# Mutating a minibinder against a Tessaracoccus DUF3263 protein

The target was the DUF3263 domain-containing protein from Tessaracoccus sp. OH4464_COT-324.

Target sequence: MVGNGANDWGQLSAHDAAVLDFEDSWDRTSSPKDQAIMERFGCSSAAYYQRLNLLLDDPAALSYKPVLVKRLLRLRSQRQVARGSELLR

Starting binder: SLSEEEVKRLLKQGRRMYRKGMRYIERVLANANGGNAGIEKRKARRRARKLIRFLDILEDEVEDEDIKREIRRMMRRLRRELRRL

The predicted pose of the binder on its target:
């Protein structure tokens, strides 16, 4: 659900900023990401990625970390295209 | 570089935030003599700068020149209001 109500006029919560900071700094050579997410946020990977996906549609997130958010938007678009191709087969 | 679909989503959000932002700034300026005026002006300035940054980034991703001009107009109006805050 891409919510038009996700836009609180220009404000990014401390929690949401931490999610973006963690995603931006994550190093794949470290511990398993699922474990690091649980340690840092106390939530499942599914919950973490659900929140991150909502943040990609939030203008405050884009202005906070534009390089990261644009990269993640491109990846999301690539996954959506791949799913469409699979459905047509 | 962003897909057409992602640009459309961001543009819809940008237009909505612009309308909300302009109304909010007008309310803050109308209440300039209130007890919390300094705090509210600082909040409005911070939020306007973030919205201008978002619109600037979005303009770079848009190919349509008419839409680029619309985005530039929104930024100009926000910058004008920022000077009043």
């Amino acid at each position: 659900m891409v919510g038009n109500g996700a836009n609180d006029w220009g404000q990014l919560s401390a929690h949401d900023a931490a999610v973006l900071d963690f995603e931006d700094s994550w190093d794949r050579t470290s511990s398993p990401k699922d474990q690091a997410i649980m340690e840092r946020f106390g939530c499942s990977s599914a919950a973490y990625y659900q929140r991150l996906n909502l943040l990609l549609d939030d203008p405050a997130a884009l202005s906070y970390k534009p390089v990261l958010v644009k990269r993640l938007l491109r990846l999301r678009s690539q996954r959506q295209v791949a799913r469409g191709s699979e459905l047509l087969r | 570089s962003l897909s057409e679909e992602e640009v459309k989503r961001l543009l819809k959000q940008g237009r909505r935030m612009y309308r909300k932002g302009m109304r909010y700034i007008e309310r803050v300026l109308a209440n300039a003599n209130g007890g919390n005026a300094g705090i509210e002006k600082r909040k409005a300035r911070r939020r306007a700068r973030k919205l201008i940054r978002f619109l600037d980034i979005l303009e770079d991703e848009v190919e349509d020149e008419d839409i680029k001009r619309e985005i530039r107009r929104m930024m100009r109006r926000l910058r004008r209001e920022l000077r009043r805050l």

All structures and binding outcomes here were predicted computationally, and none was measured.

## Design 1

Changing the binder's R to N at position 47 helped predicted binding. In helix 2, the arginine had packed against target W9 and hydrogen-bonded to Q11. Asparagine kept the packing and bonded to the W9 backbone instead, suggesting that a short amide suited this target loop. This became the working design.

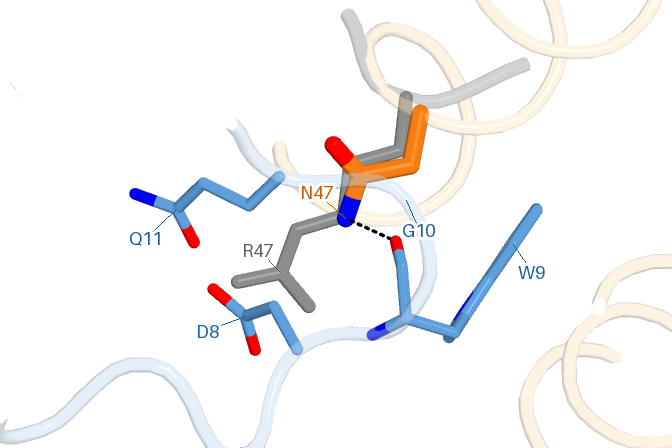
R to N at position 47 beside target W9 and Q11, with the old side chain gray, the new one orange and target residues blue. Here and below, any dashes link polar atoms that lie close in one sampled model; a bond that most other predictions lack is treated as absent in the text.

## Design 2

Incorporating I to V at position 57 and E to Q at position 61 sharply reduced predicted affinity. I57 had rested on target L62 and P66, and E61 had formed a salt bridge with target K70. The pair removed both nonpolar surface and charge, but no reliable complex emerged to show which mattered.

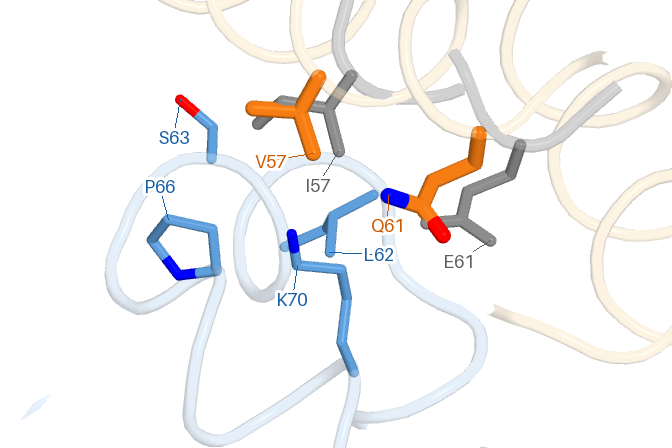
I to V at position 57 and E to Q at position 61, near target L62, P66 and K70.

## Design 3

G to M at position 21, with F to Y at position 54, brought a large loss in predicted binding. G21 had grazed target W9, while F54 lay against target P59 and L62. Added bulk or a hydroxyl in a nonpolar contact could have interfered, though the pose was too uncertain to tell.

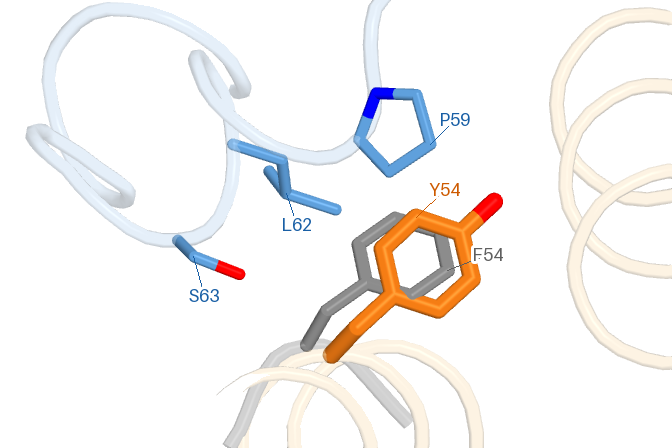
F to Y at position 54, near target P59 and L62.

## Design 4

With R to H at position 9 and G to M at position 14, predicted affinity was far lower. Binder R9 had paired with target D57, despite lying near target R76, and G14 had sat just against target P59. Losing the salt bridge or crowding the proline were plausible causes, but the model offered no dependable placement.

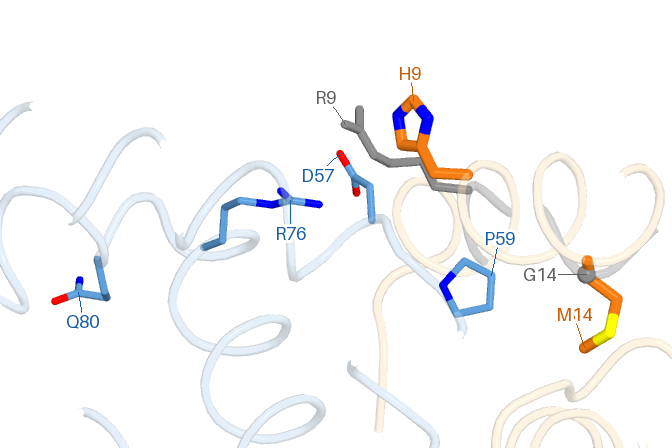
R to H at position 9 and G to M at position 14, near target D57, P59 and R76.

## Design 5

Swapped into the working design, Q to M at position 13, G to F at position 21 and I to W at position 57 severely impaired modelled binding. M13 added target D57 to its P59 contact, F21 packed on target W9, and W57 traded target P66 for K70 and L73. Binder Y24 and I25 lost W9, so the larger side chains may have displaced existing packing.

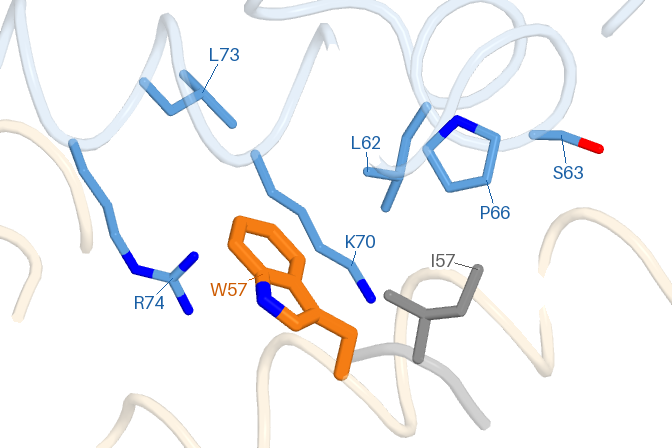
I to W at position 57, near target L62, P66, K70 and L73.

## Design 6

I to T at position 57 alone hurt predicted binding badly. Threonine kept target L62 but touched K70 instead of P66, and the backbone hydrogen bond between binder K50 and target S63 disappeared. Taken with the valine and tryptophan designs, this suggested that isoleucine's shape and nonpolar surface both mattered.

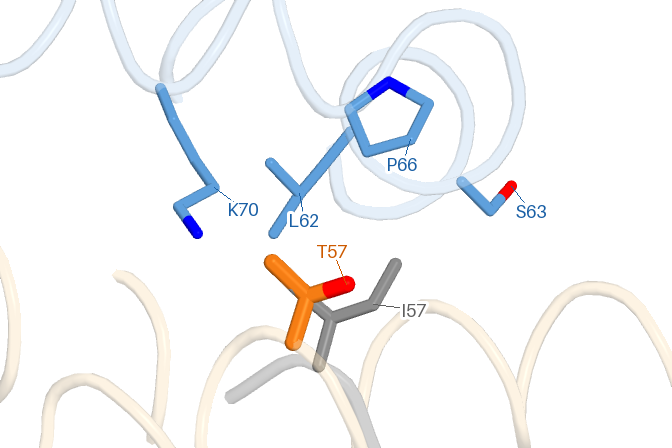
I to T at position 57, near target L62, S63, P66 and K70.

## Design 7

Introducing A to E at position 48 greatly reduced computed affinity. Alanine had brushed target W9, whereas glutamate found no stable partner. Binder Y24 lost W9, and binder Q13 and M17 lost target P59, as though accommodating the longer, charged side chain had shifted helix 1.

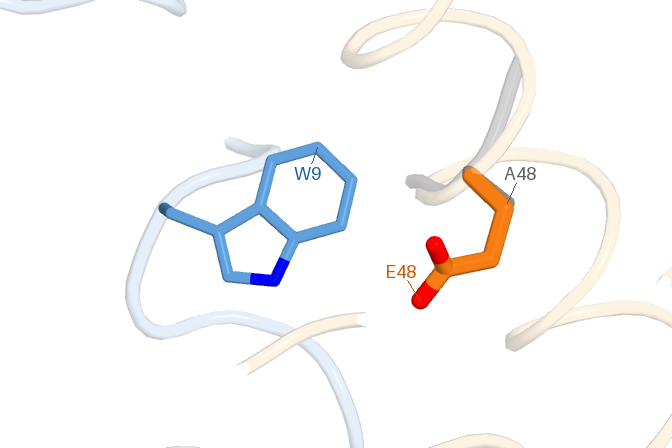
A to E at position 48, beside target W9.

## Design 8

E to Y at position 6, with Q to Y at position 13, caused a steep loss in predicted binding. E6 had packed against target L73 and formed a salt bridge with R76, and Q13 had touched target P59. Tyrosine could not replace that charge pairing, but without a trustworthy pose neither mutation could be singled out.

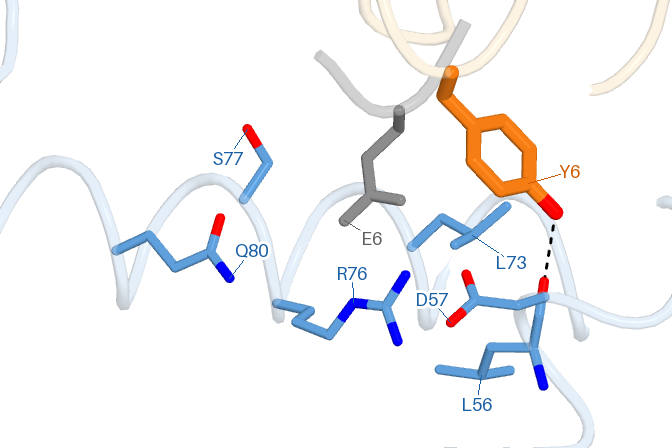
E to Y at position 6, near target D57, L73 and R76.

## Design 9

Predicted affinity was higher with E to R at position 4, Y to H at position 24 and A to G at position 37. Y24 had packed only on target W9; histidine also reached A6 and N7 and hydrogen-bonded to W9. Positions 4 and 37 made no lasting target contact before or after. The smaller, polar ring offered a plausible explanation, but was not tested alone. All three mutations entered the working design.

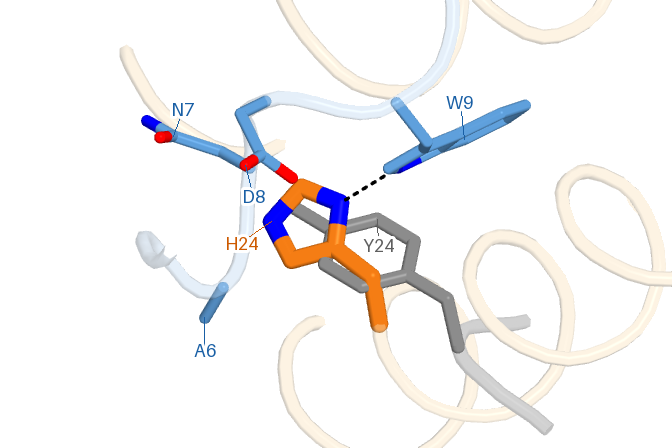
Y to H at position 24, beside target A6, N7 and W9.

## Design 10

Together, A to Q at position 44 and K to S at position 50 boosted modelled binding. A44 had only skimmed target W9, and K50 target G10 and S63. Q44 now hydrogen-bonded to W9, while H24 gave up its own bond there. S50 bonded to target S63 through both backbone and side-chain interactions, and binder R53 joined in. These neutral polar groups seemed well matched to their partners, and the pair was carried forward.

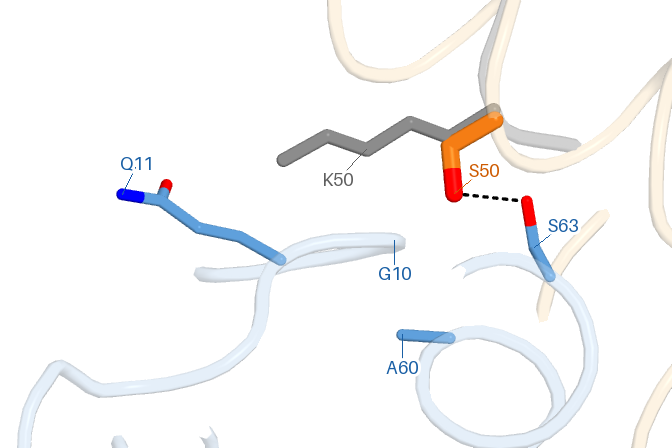
K to S at position 50, near target G10 and S63.

## Design 11

L to K at position 2 strongly hurt predicted binding. From the binder's N-terminal loop, leucine had packed on target K70 and L73. Lysine merely grazed target S77, and binder S3 lost its hydrogen bond to that serine. A positive charge was probably unwelcome beside this basic target helix.

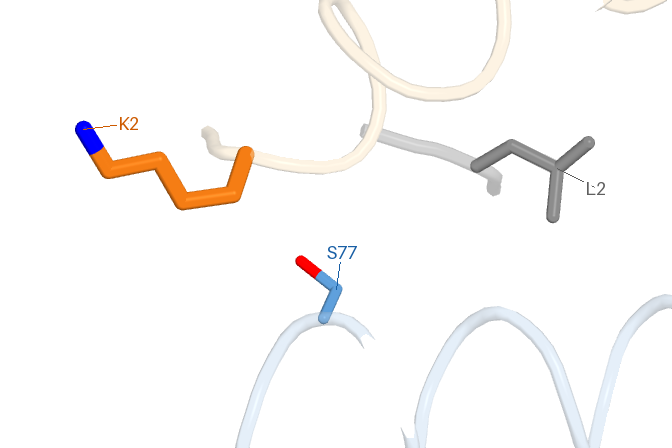
L to K at position 2 near target S77, with the old binder superimposed on the new pose.

## Design 12

Incorporating E to I at position 61 cut predicted affinity substantially. Isoleucine still touched target K70 but could not form the salt bridge. Binder L2 also lost K70, and E6 lost target L73. As the glutamine design had hinted, this position appeared to need its negative charge.

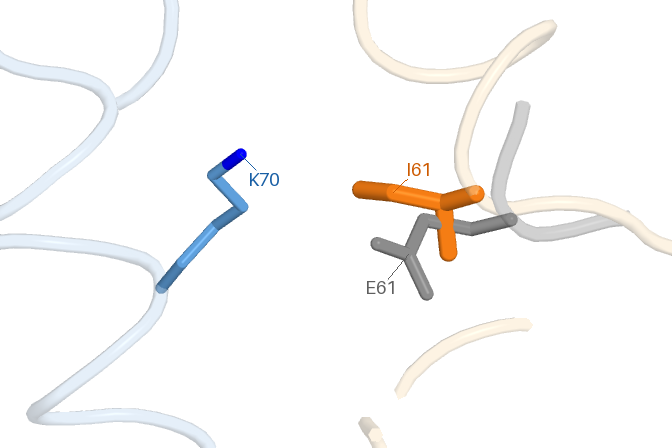
E to I at position 61, beside target K70.

## Design 13

L to F at position 2, I to V at position 25 and R to N at position 27 produced a large loss in computed binding. F2 kept target K70 and L73 and added R74, but V25 no longer reached target W9, and binder K20 lost it too. Position 27 remained out of contact. Thinner packing around W9 may have contributed, though the mutations were not separated.

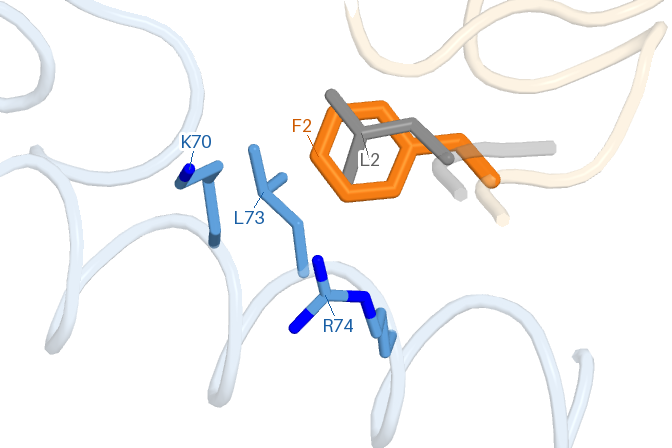
L to F at position 2, near target K70, L73 and R74.

## Design 14

Predicted affinity was much lower with L to T at position 10, L to Q at position 51 and F to W at position 54. Position 10 exchanged glancing contacts with target leucines for equally faint ones with D57 and R76. Q51 kept target W9 and added P59, while W54 retained P59 and L62. Farther away, binder L2 lost target K70 and E6 lost L73. Replacing leucines with polar residues may have been costly, but the contacts gave no clear cause.

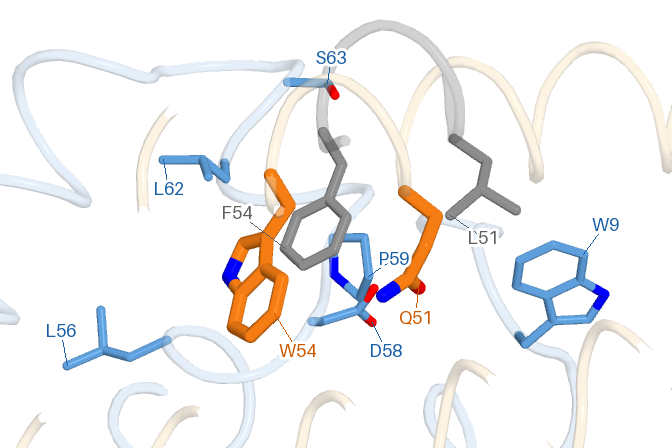
F to W at position 54 and L to Q at position 51, near target W9, P59 and L62.

## Design 15

Swapping in S to W at position 3 and F to N at position 54 heavily impaired modelled binding. W3 exchanged a hydrogen bond with target S77 for packing on L73, while binder L2 lost both K70 and L73. N54 kept target P59 but not L62. Either a rearranged N-terminus or the missing aromatic ring could have been responsible.

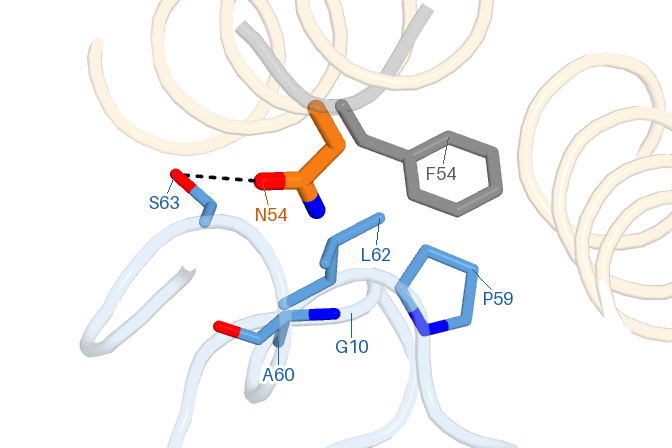
F to N at position 54, near target P59 and L62.

## Design 16

E to H at position 6, with L to M at position 10, hurt predicted binding considerably. H6 kept target L73 but replaced the R76 salt bridge with a hydrogen bond, and both it and binder S3 lost target S77. M10 packed more closely on target L62 than leucine had, apparently without compensating.

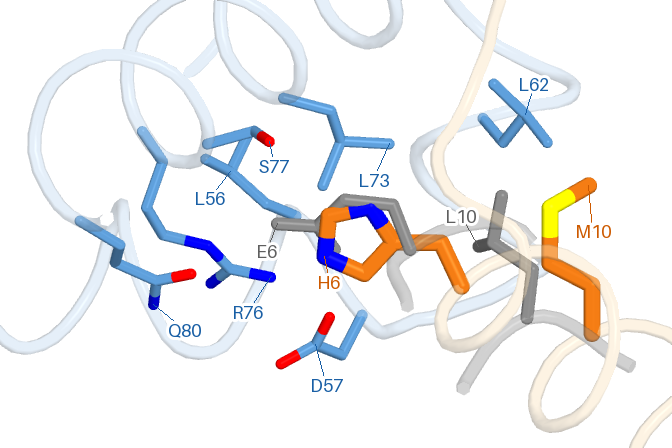
E to H at position 6 and L to M at position 10, near target L62, L73, R76 and S77.

## The best design and the target's preferences

Design 10 was the best overall, with a confidently modelled interface and far better predicted binding than the start. It carried the mutations of designs 1, 9 and 10: R4, H24, G37, Q44, N47 and S50.

Final binder: SLSREEVKRLLKQGRRMYRKGMRHIERVLANANGGNGGIEKRKQRRNARSLIRFLDILEDEVEDEDIKREIRRMMRRLRRELRRL

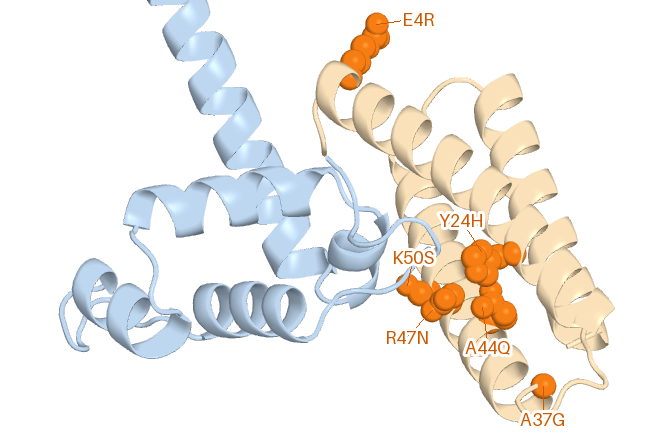
The final complex, with the target pale blue, the binder pale orange and side chains differing from the start as orange spheres.

Around target W9, the predictions favored neutral polar groups at binder H24, Q44 and N47, alongside packing from M17, I25 and L51. Binder S50 and R53 supplied hydrogen bonds to target S63. Against target P59, L62 and P66, the preferred side chains remained the nonpolar F54 and I57. The target's K70–S77 stretch was best met by a nonpolar L2, a hydrogen-bonding S3 and acidic E6 and E61, with binder R9 pairing with target D57.

The predictions argued most directly against lysine at binder position 2, glutamate at 48, threonine at 57 and losing the charge at 61. Enlarging G14 or G21, or replacing E6 or F54, also looked unfavorable, although those mutations were only tried in combinations.